# An antibody on a helical face of a PucR regulator

The surface this antibody Fv covers is mostly helical: a stretch of mixed charged, polar and aromatic side chains, bordered by loops and part of another helix. It belongs to a PucR family transcriptional regulator from Nocardia, possibly a single domain of it. All structures and binding outcomes here are computed, not measured.

Target: MEYTLARSGAARADLAAVLNPLDDQPQLAQTLELYLDTDFNQLATARALYVHRNTVTYRLSRIHELTGFDPASTAGAVQLAAARMARRIHSGHFTG

Starting Fv: VH: EVQLQQSGPELVKPGASVKVSCKASGYTFNNYAIYWVKQNHGESLEWIAYINPYNGKPFYNQKFQGKATVTLDKSSSTAFMHLNSLTSEDSAVYYCARRGDETSFWGQGTLVTVSA VL: QAVVTQESALTTSPGETVTLTCRSSTGAVITDYLVNWVQEKPDHLFSGLIGVTGTRNPGVPARFSGSLTGDKAVLTITGAQTEDEAIYFCALLHNNRWVFGGGTKLTVL

A model of the two together, with the target as the first chain:
């Protein structure tokens, strides 16, 4: 997945744009980051955020509404993980 | 405060079409989907669709595929639902709604009456 | 699709505590849904109320509380008032599809 993303600048830009709806949604963006980092674990995400699990479920539902990809499904989570990777490459995440 | 203001009641003949509007205020329109709901006579509620507020992509209940078309206009913070080929079975009150965290915000409803 | 079941009607008196319930017909899958209680007053006026974790719509009186007990969502009205006479729906969201219970008609006499 990373190698394919690195080879196609236009495809990377389209994939990176999937997360653009979250730019004004810092709680959703933070929730998605932790969800992806905990290997799609809603309970671990809730513990890391100090919120009820239902709040995480709600925020994942909102991420689904805004991005079109369901984080609670395997296919959606993989697409969102790929979008995060593409955004990090496109934005120069390691630059300071 | 969050407000959803719907267009007024419609009285139409069978075979006609109607377009219901839902003007949103009190929040950032692009951040929340708009849901559409039908209240049948006899109180039952059915979800019709929602629309992605960022790109305007709709998602439908299969039962309403082909019957309803939902759209939005970001510049006026307004969502629309178009119902085509109306029959008496489409006579109902139609609502737009927005969700929050275990909360919801509802328009006042639009009565659609299909009468010969 | 799951069928959502509520009491069809309940009667209470001013000052009494009343409990409304909501469950999926398929059993303990309620934890897979986001739940919101919605009040319908005369003239088809819908107002969101409260969820199951204590999150409430703005302006909802403190006498309303929501909880999750076992396999069902619960709405409790502590000290019911005459203006609480309404129809109460539970709204379940799963995979961004909204499913509604049949509604409970609450009468306050």
């Amino acid at each position: 997945m990373e190698y394919t993303l690195a080879r196609s600048g236009a495809a990377r830009a389209d994939l990176a744009a999937v997360l653009n709806p979250l730019d004004d949604q810092p709680q959703l963006a933070q929730t998605l980051e932790l969800y992806l980092d905990t290997d799609f674990n809603q309970l671990a995400t809730a513990r890391a955020l100090y919120v009820h699990r239902n709040t995480v479920t709600y925020r994942l539902s909102r991420i689904h509404e805004l991005t079109g990809f369901d984080p609670a499904s395997t296919a959606g989570a993989v697409q969102l993980a790929a979008a995060r990777m593409a955004r990090r490459i496109h934005s120069g995440h390691f630059t300071g | 405060e969050v407000q959803l203001q719907q267009s007024g009641p419609e009285l139409v003949k069978p075979g006609a079409s109607v377009k219901v509007s839902c003007k949103a205020s009190g929040y950032t329109f692009n951040n929340y989907a708009i849901y559409w709901v039908k209240q049948n006579h006899g109180e039952s509620l059915e979800w019709i669709a929602y629309i992605n507020p960022y790109n305007g992509k709709p998602f439908y209940n299969q039962k309403f595929q082909g019957k309803a078309t939902v759209t939005l206009d970001k510049s006026s913070s307004t969502a629309f639902m178009h119902l085509n080929s109306l029959t008496s079975e489409d006579s109902a009150v139609y609502y737009c709604a927005r969700r929050g965290d275990e909360t919801s915000f509802w328009g006042q409803g639009t009565l659609v009456t299909v009468s010969a | 699709q799951a069928v959502v079941t509520q009491e069809s009607a309940l009667t209470t008196s001013p000052g009494e505590t009343v409990t409304l319930t909501c469950r999926s017909s398929t059993g303990a899958v309620i934890t897979d849904y986001l739940v919101n209680w919605v009040q319908e007053k005369p003239d088809h006026l819908f107002s969101g109320l409260i969820g199951v974790t204590g999150t409430r719509n703005p302006g909802v009186p403190a006498r309303f509380s929501g909880s999750l007990t076992g396999d069902k969502a619960v709405l409790t009205i502590t000290g019911a008032q005459t203006e609480d006479e309404a129809i109460y729906f539970c709204a379940l969201l799963h995979n961004n599809r909204w499913v509604f219970g049949g509604g409970t008609k609450l009468t306050v006499l």

H: and L: mark the antibody's heavy and light chains, numbered sequentially; unprefixed residues are the target's. Each round applies script-chosen swaps to the incumbent, the best design so far.

## The helix from Asn54 to Leu66

Q: Round 1 tries H:N30Q + H:G100Y, where the old residues only graze Leu66 and Tyr58, respectively. Is there room to grow?

A: The variant ranks far worse, with no reliable binding geometry. Tyrosine may crowd a space that suits glycine, though neither swap is tested alone.

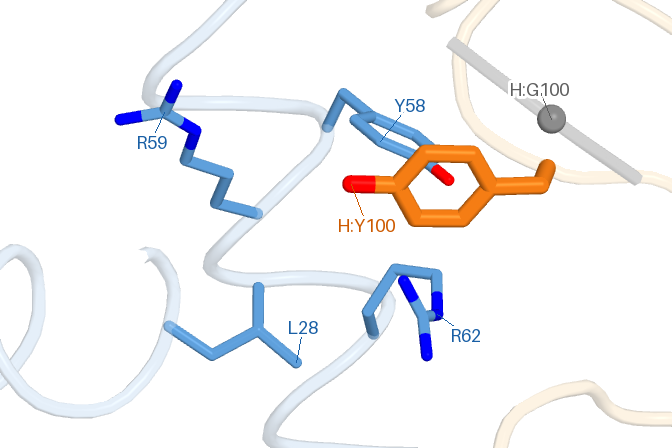
H:G100Y overlaid on the incumbent's pose near Tyr58, Arg59 and Arg62, with the old side chain gray, the new orange and target residues blue. Here and below, any dashes link polar atoms that lie close in one sampled model; the text counts only contacts that most of the models share.

Q: L:Leu34 rests against Thr57 and Tyr58, L:Thr53 against His52 and Asn54, and L:Asn96 hydrogen-bonds to Ser61 and His64. What does L:L34Q + L:T53V + L:N96H do?

A: Predicted affinity decreases sharply, and the docking becomes uncertain. A polar glutamine may suit the Tyr58 ring poorly, or histidine may fit badly beside His64.

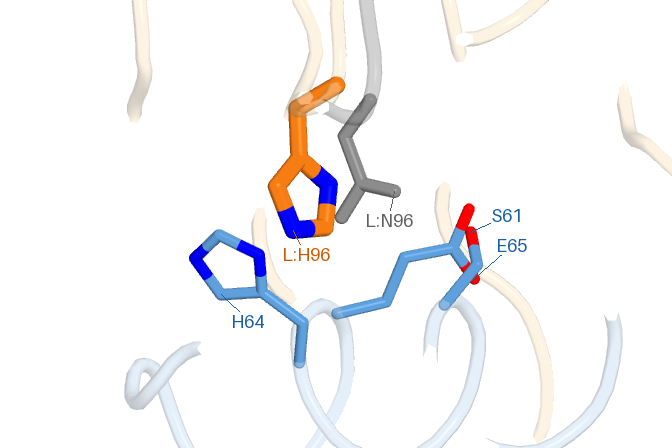
L:N96H beside Ser61, His64 and Glu65.

Q: H:Tyr35 hydrogen-bonds to Glu65, while H:Arg99 forms a salt bridge with it and bonds to Ser61. How does H:Y35F + H:R99D fare?

A: It ranks far worse and cannot be placed reliably. Removing the hydroxyl and reversing the charge probably leaves Glu65 short of partners and facing another acid.

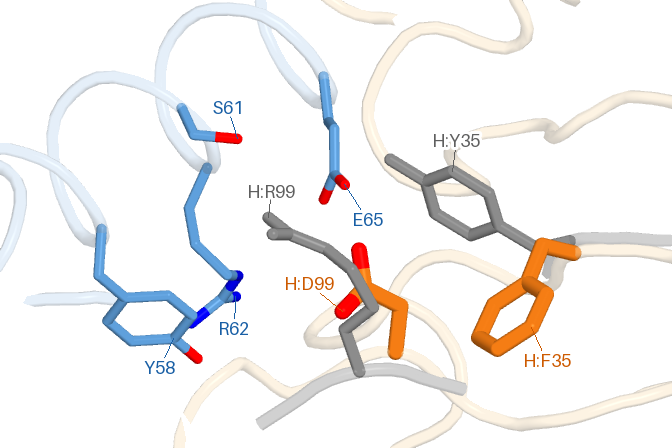
H:R99D and H:Y35F overlaid on the incumbent's pose near Ser61 and Glu65.

Q: H:Asn31 bonds through its backbone to Gln25 and Arg62, H:Tyr32 leans on Arg62, and H:Glu102 bonds to Asn54. What about H:N31L + H:Y32E + H:E102T?

A: Predicted affinity decreases steeply, leaving no trustworthy complex. Glutamate could pair with Arg62 in principle, but may be a poor substitute for a broad ring.

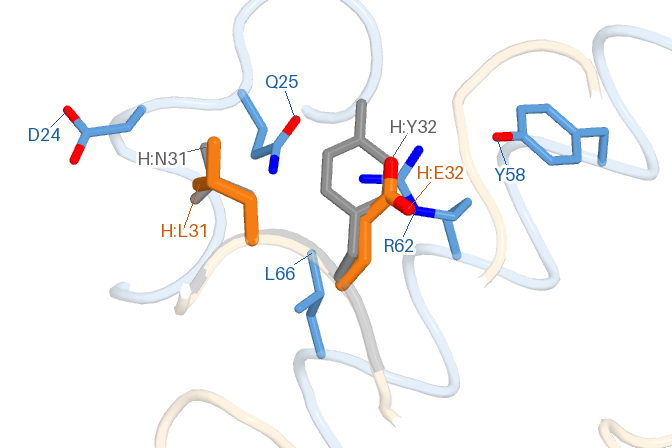
H:N31L and H:Y32E near Gln25 and Arg62.

Q: H:N31Q + L:N96T changes the asparagines that meet Gln25 and Arg62, and Ser61 and His64. Do other polar residues serve?

A: This pair ranks worse. H:Gln31 keeps the old contacts and adds a bond to Asp24's backbone. L:Thr96 touches His64 and Glu65 but loses the hydrogen bonds and all contact with Ser61, a plausible cost. H:Glu102 also releases Asn54.

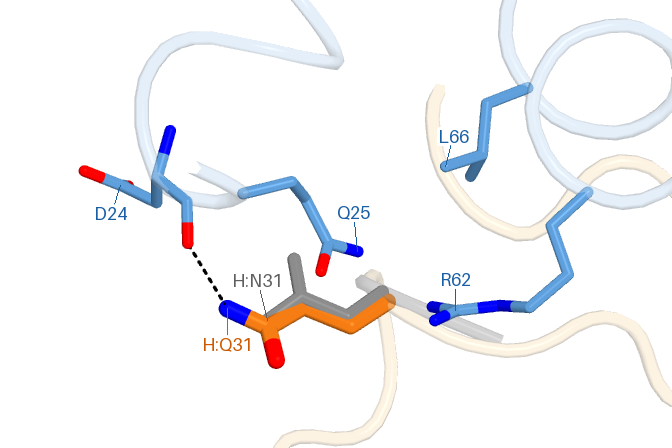
H:N31Q beside Asp24, Gln25 and Arg62.

## Around Glu65 and the neighboring helix

Q: H:Ala33 and H:Tyr50 flank Glu65, and H:Tyr54 covers Asn20 and Pro21. Where does H:A33I + H:Y50I + H:Y54F lead?

A: To a far worse rank and an unresolved interface. Isoleucine may be too bulky for alanine's place beside Glu65.

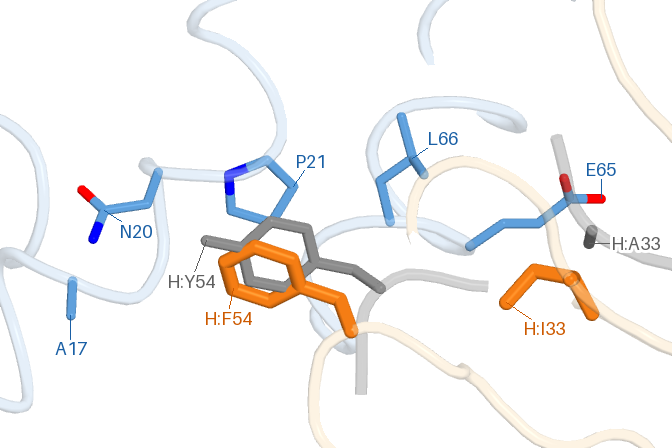
H:Y54F and H:A33I near Asn20, Pro21 and Glu65.

Q: Round 7, H:Y32D + H:Y50K + L:N96S, replaces the rings against Arg62 and Glu65 and the amide bonding to Ser61 and His64. What happens?

A: Predicted affinity decreases greatly, with no dependable model of the complex. The new charges look complementary, but perhaps cannot replace aromatic packing.

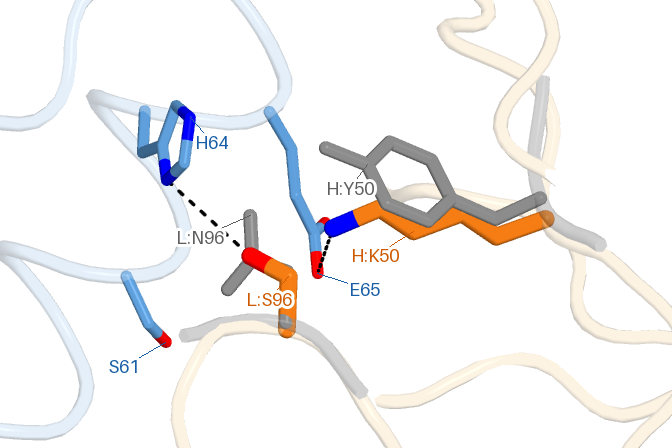
L:N96S and H:Y50K near Ser61, His64 and Glu65.

Q: H:Tyr35 bonds to Glu65 and H:Pro53 sits against Leu66. Can H:Y35R + H:P53D fill those roles?

A: The design ranks far worse, its placement uncertain. Arginine may crowd the neighboring H:Arg99, and aspartate is an unlikely partner for leucine.

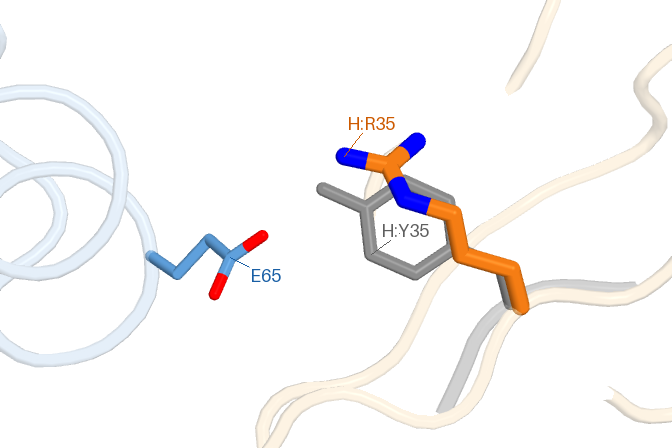
H:Y35R overlaid on the incumbent's pose beside Glu65.

Q: H:Asn31 meets Gln25 and Arg62, while H:Gly100 skims Tyr58. What follows from H:N31T + H:G100V?

A: Predicted affinity decreases. H:Thr31 keeps the Arg62 bond but loses Gln25, H:Val100 gains nothing, and H:Asp101 slips off Tyr58. The thinner interface probably explains the drop.

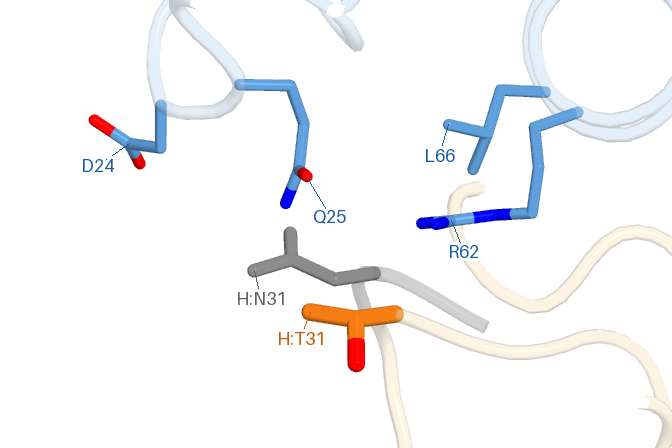
H:N31T near Gln25 and Arg62.

## From Arg53 across to Asp70

Q: L:Thr31 has no steady contact, L:Leu34 lies against Thr57 and Tyr58, and L:Asn95 brushes His64 and Asp70. How does L:T31E + L:L34V + L:N95R compare?

A: It ranks better and becomes the incumbent. L:Glu31 bonds through its backbone to Arg53 and Asn54, L:Val34 preserves the packing, and L:Arg95 forms a salt bridge with Asp70. The unchanged L:Asp32 now pairs with Arg53, although H:Glu102 and L:Thr53 lose Asn54. Charge pairing at both edges may be the gain, but no single swap can be credited.

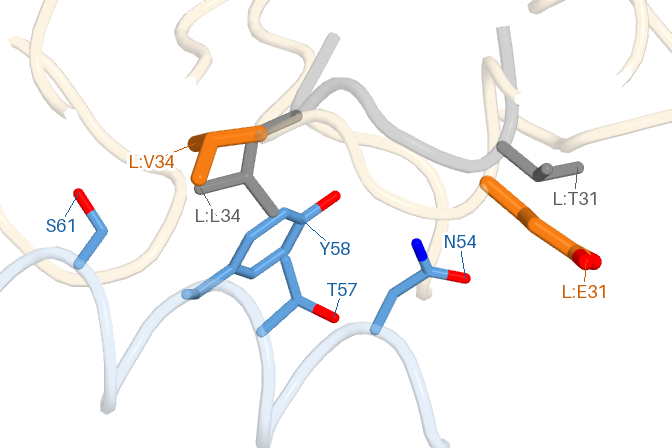
L:L34V and L:T31E near Asn54, Thr57 and Tyr58.

Q: H:Asn30 grazes Leu66, H:Glu102 now lies against Tyr58, and L:Arg95 pairs with Asp70. What does H:N30R + H:E102F + L:R95H bring?

A: A worse rank. H:Arg30 pairs with Asp24, H:Phe102 touches Thr55 and Tyr58, and L:His95 hydrogen-bonds to Asp70 and touches Ala72. Losing the Asp70 salt bridge and H:Asn31's backbone bond to Gln25 may outweigh these additions.

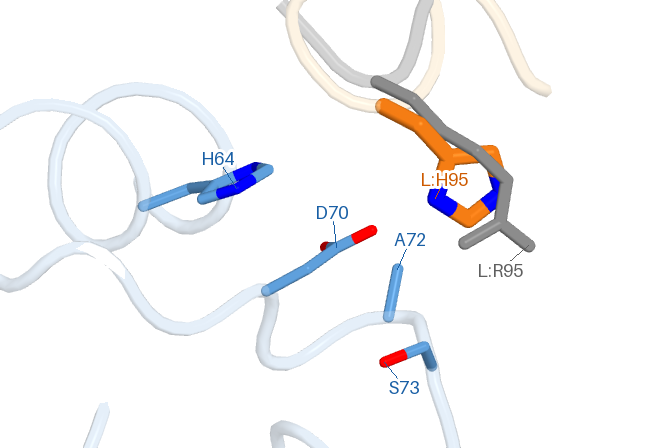
L:R95H near His64, Asp70 and Ala72.

Q: H:Ala33 touches Glu65, and H:Tyr54 covers Asn20 and Pro21. How is H:A33L + H:Y54M received?

A: Predicted affinity decreases heavily, and no binding mode is convincing. As in round 6, enlarging the alanine may cause crowding, but both rounds also replace H:Tyr54.

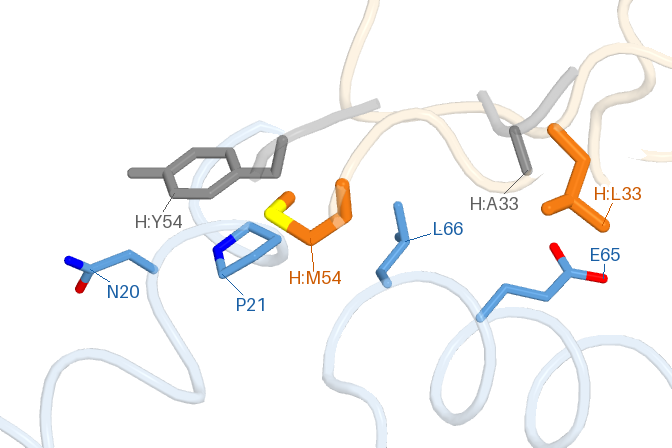
H:Y54M and H:A33L near Asn20, Pro21 and Glu65.

Q: H:Asn52 bonds to the backbone of Glu65 and Leu66, L:Glu31 to Arg53 and Asn54, and L:Val52 touches Asn54. What of H:N52G + L:E31M + L:V52M?

A: The trio ranks worse. L:Met31 bonds through its backbone to Arg53 and Thr57, and L:Met52 adds contact with Tyr58. H:Gly52, however, loses the amide's hold on the helix end, a likely cost.

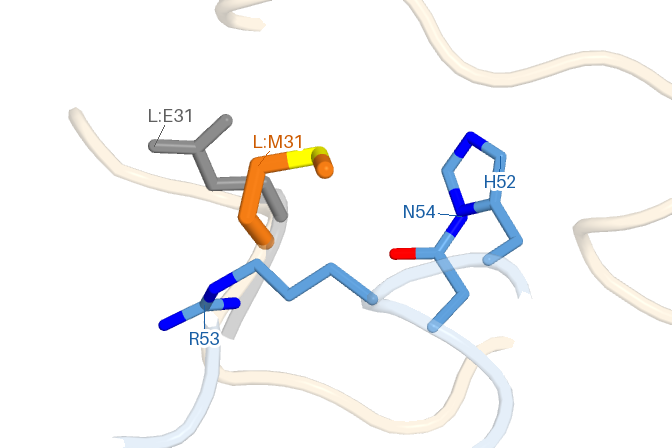
L:E31M beside His52, Arg53 and Asn54.

Q: H:E102D + L:D32S shortens the acid against Tyr58 and replaces the one paired with Arg53. Does that matter?

A: Predicted affinity decreases. H:Asp102 makes no lasting contact, L:Ser32 only brushes Thr57, and L:Glu31 lets go of Asn54. Both reach and charge may count here.

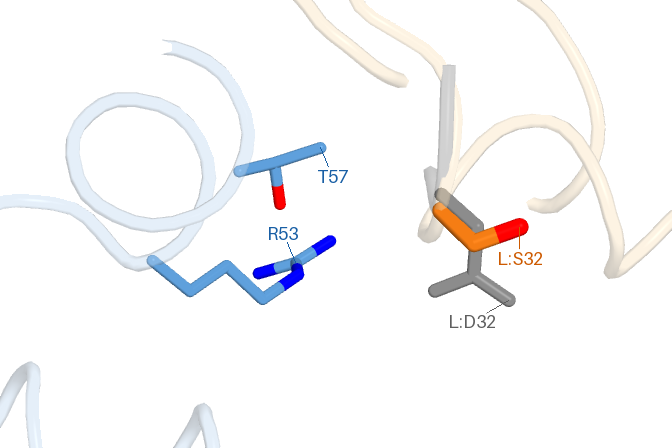
L:D32S near Arg53 and Thr57.

## Tyr58, Ser61 and His64

Q: H:Asp101 touches Tyr58 and forms salt bridges with Arg59 and Arg62; L:Asn96 bonds to Ser61 and His64. What comes of H:D101E + L:N96L?

A: Predicted affinity increases, making this the incumbent. H:Glu101 loses the salt bridges and only skims Tyr58, while L:Leu96 nestles against Ser61, His64 and Glu65. The backbones of H:Ala33 and H:Gly100 gain bonds to Glu65 and Tyr58, as some other heavy-chain contacts fade. Leucine's fit may outweigh the lost polar contacts, though it is never tested alone.

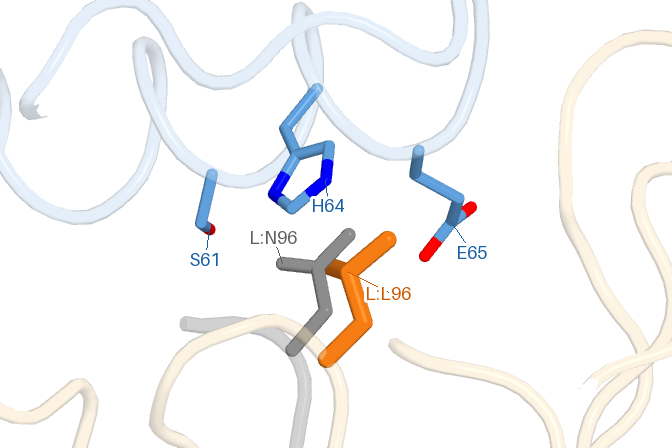
L:N96L beside Ser61, His64 and Glu65.

Q: H:Tyr35 bonds to Glu65, and L:Leu96 spans Ser61, His64 and Glu65. Will the valines of H:Y35V + L:L96V do?

A: They rank worse. H:Val35 has no steady contact, H:Ala33 loses its Glu65 bond, and L:Val96 misses Ser61, as threonine did. Both valines seem too short.

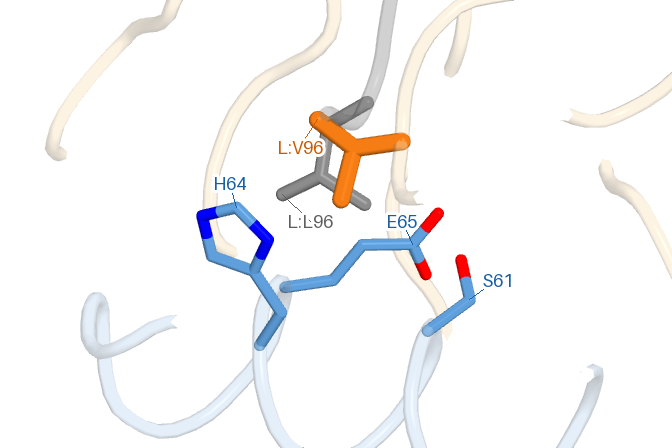
L:L96V near Ser61, His64 and Glu65.

Q: H:Tyr32 leans on Arg62, H:Arg99 engages Tyr58, Ser61, Arg62 and Glu65, and L:Asp32 pairs with Arg53. How does H:Y32N + H:R99V + L:D32N rank?

A: Far worse, with no credible docking. Removing the charges that face Glu65 and Arg53, along with the ring against Arg62, probably strips away too much.

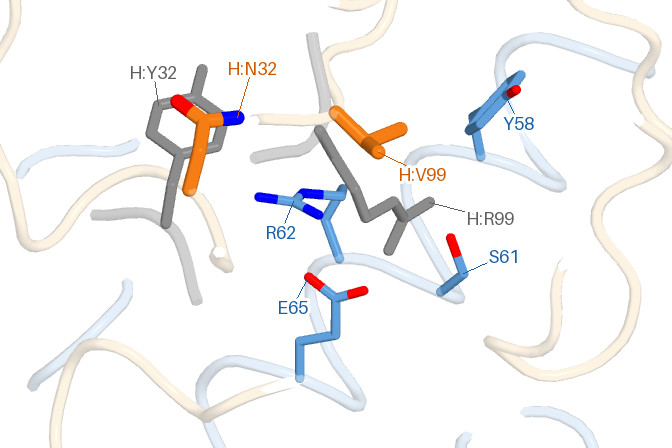
H:R99V and H:Y32N near Tyr58, Ser61, Arg62 and Glu65.

## What the target wants

The best design comes from round 15 and carries H:D101E + L:T31E + L:L34V + L:N95R + L:N96L. It ranks better than the start, and its interface is predicted with confidence.

Final Fv: VH: EVQLQQSGPELVKPGASVKVSCKASGYTFNNYAIYWVKQNHGESLEWIAYINPYNGKPFYNQKFQGKATVTLDKSSSTAFMHLNSLTSEDSAVYYCARRGEETSFWGQGTLVTVSA VL: QAVVTQESALTTSPGETVTLTCRSSTGAVIEDYVVNWVQEKPDHLFSGLIGVTGTRNPGVPARFSGSLTGDKAVLTITGAQTEDEAIYFCALLHRLRWVFGGGTKLTVL

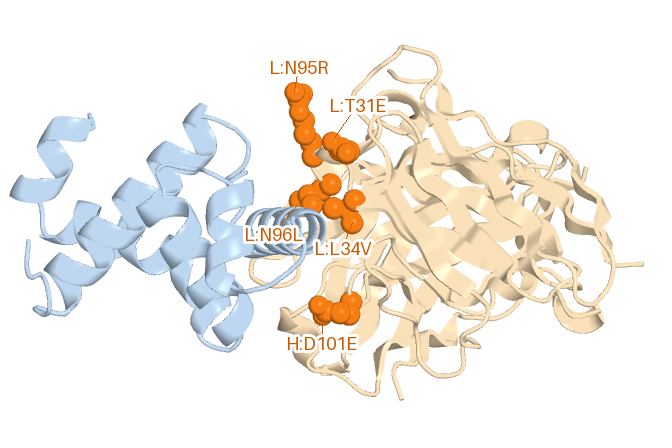
The final complex, with the target pale blue, the binder pale orange and changed side chains as orange spheres.

The predictions favor surrounding Glu65 with a positive charge at H:99, a tyrosine hydroxyl at H:35 and a small residue at H:33, with H:Asn52 holding its backbone. They favor tyrosines at H:32 and H:54, against Arg62 and Pro21, plus H:Asn31 by Gln25 and H:Gly100 and H:Glu102 by Tyr58.

On the light chain, they favor an acid at L:32 facing Arg53, a compact hydrophobic residue at L:34, and leucine at L:96, long enough to span Ser61 to Glu65. L:Glu31 and L:Arg95 belong to the favored set, although the Asp70 salt bridge is not among the final model's steady contacts.

The changes to avoid appear to be removing Glu65's partners, adding bulk at H:33 or H:100, and trading contacting tyrosines for charges. Since swaps always come in groups, each of these preferences remains an inference.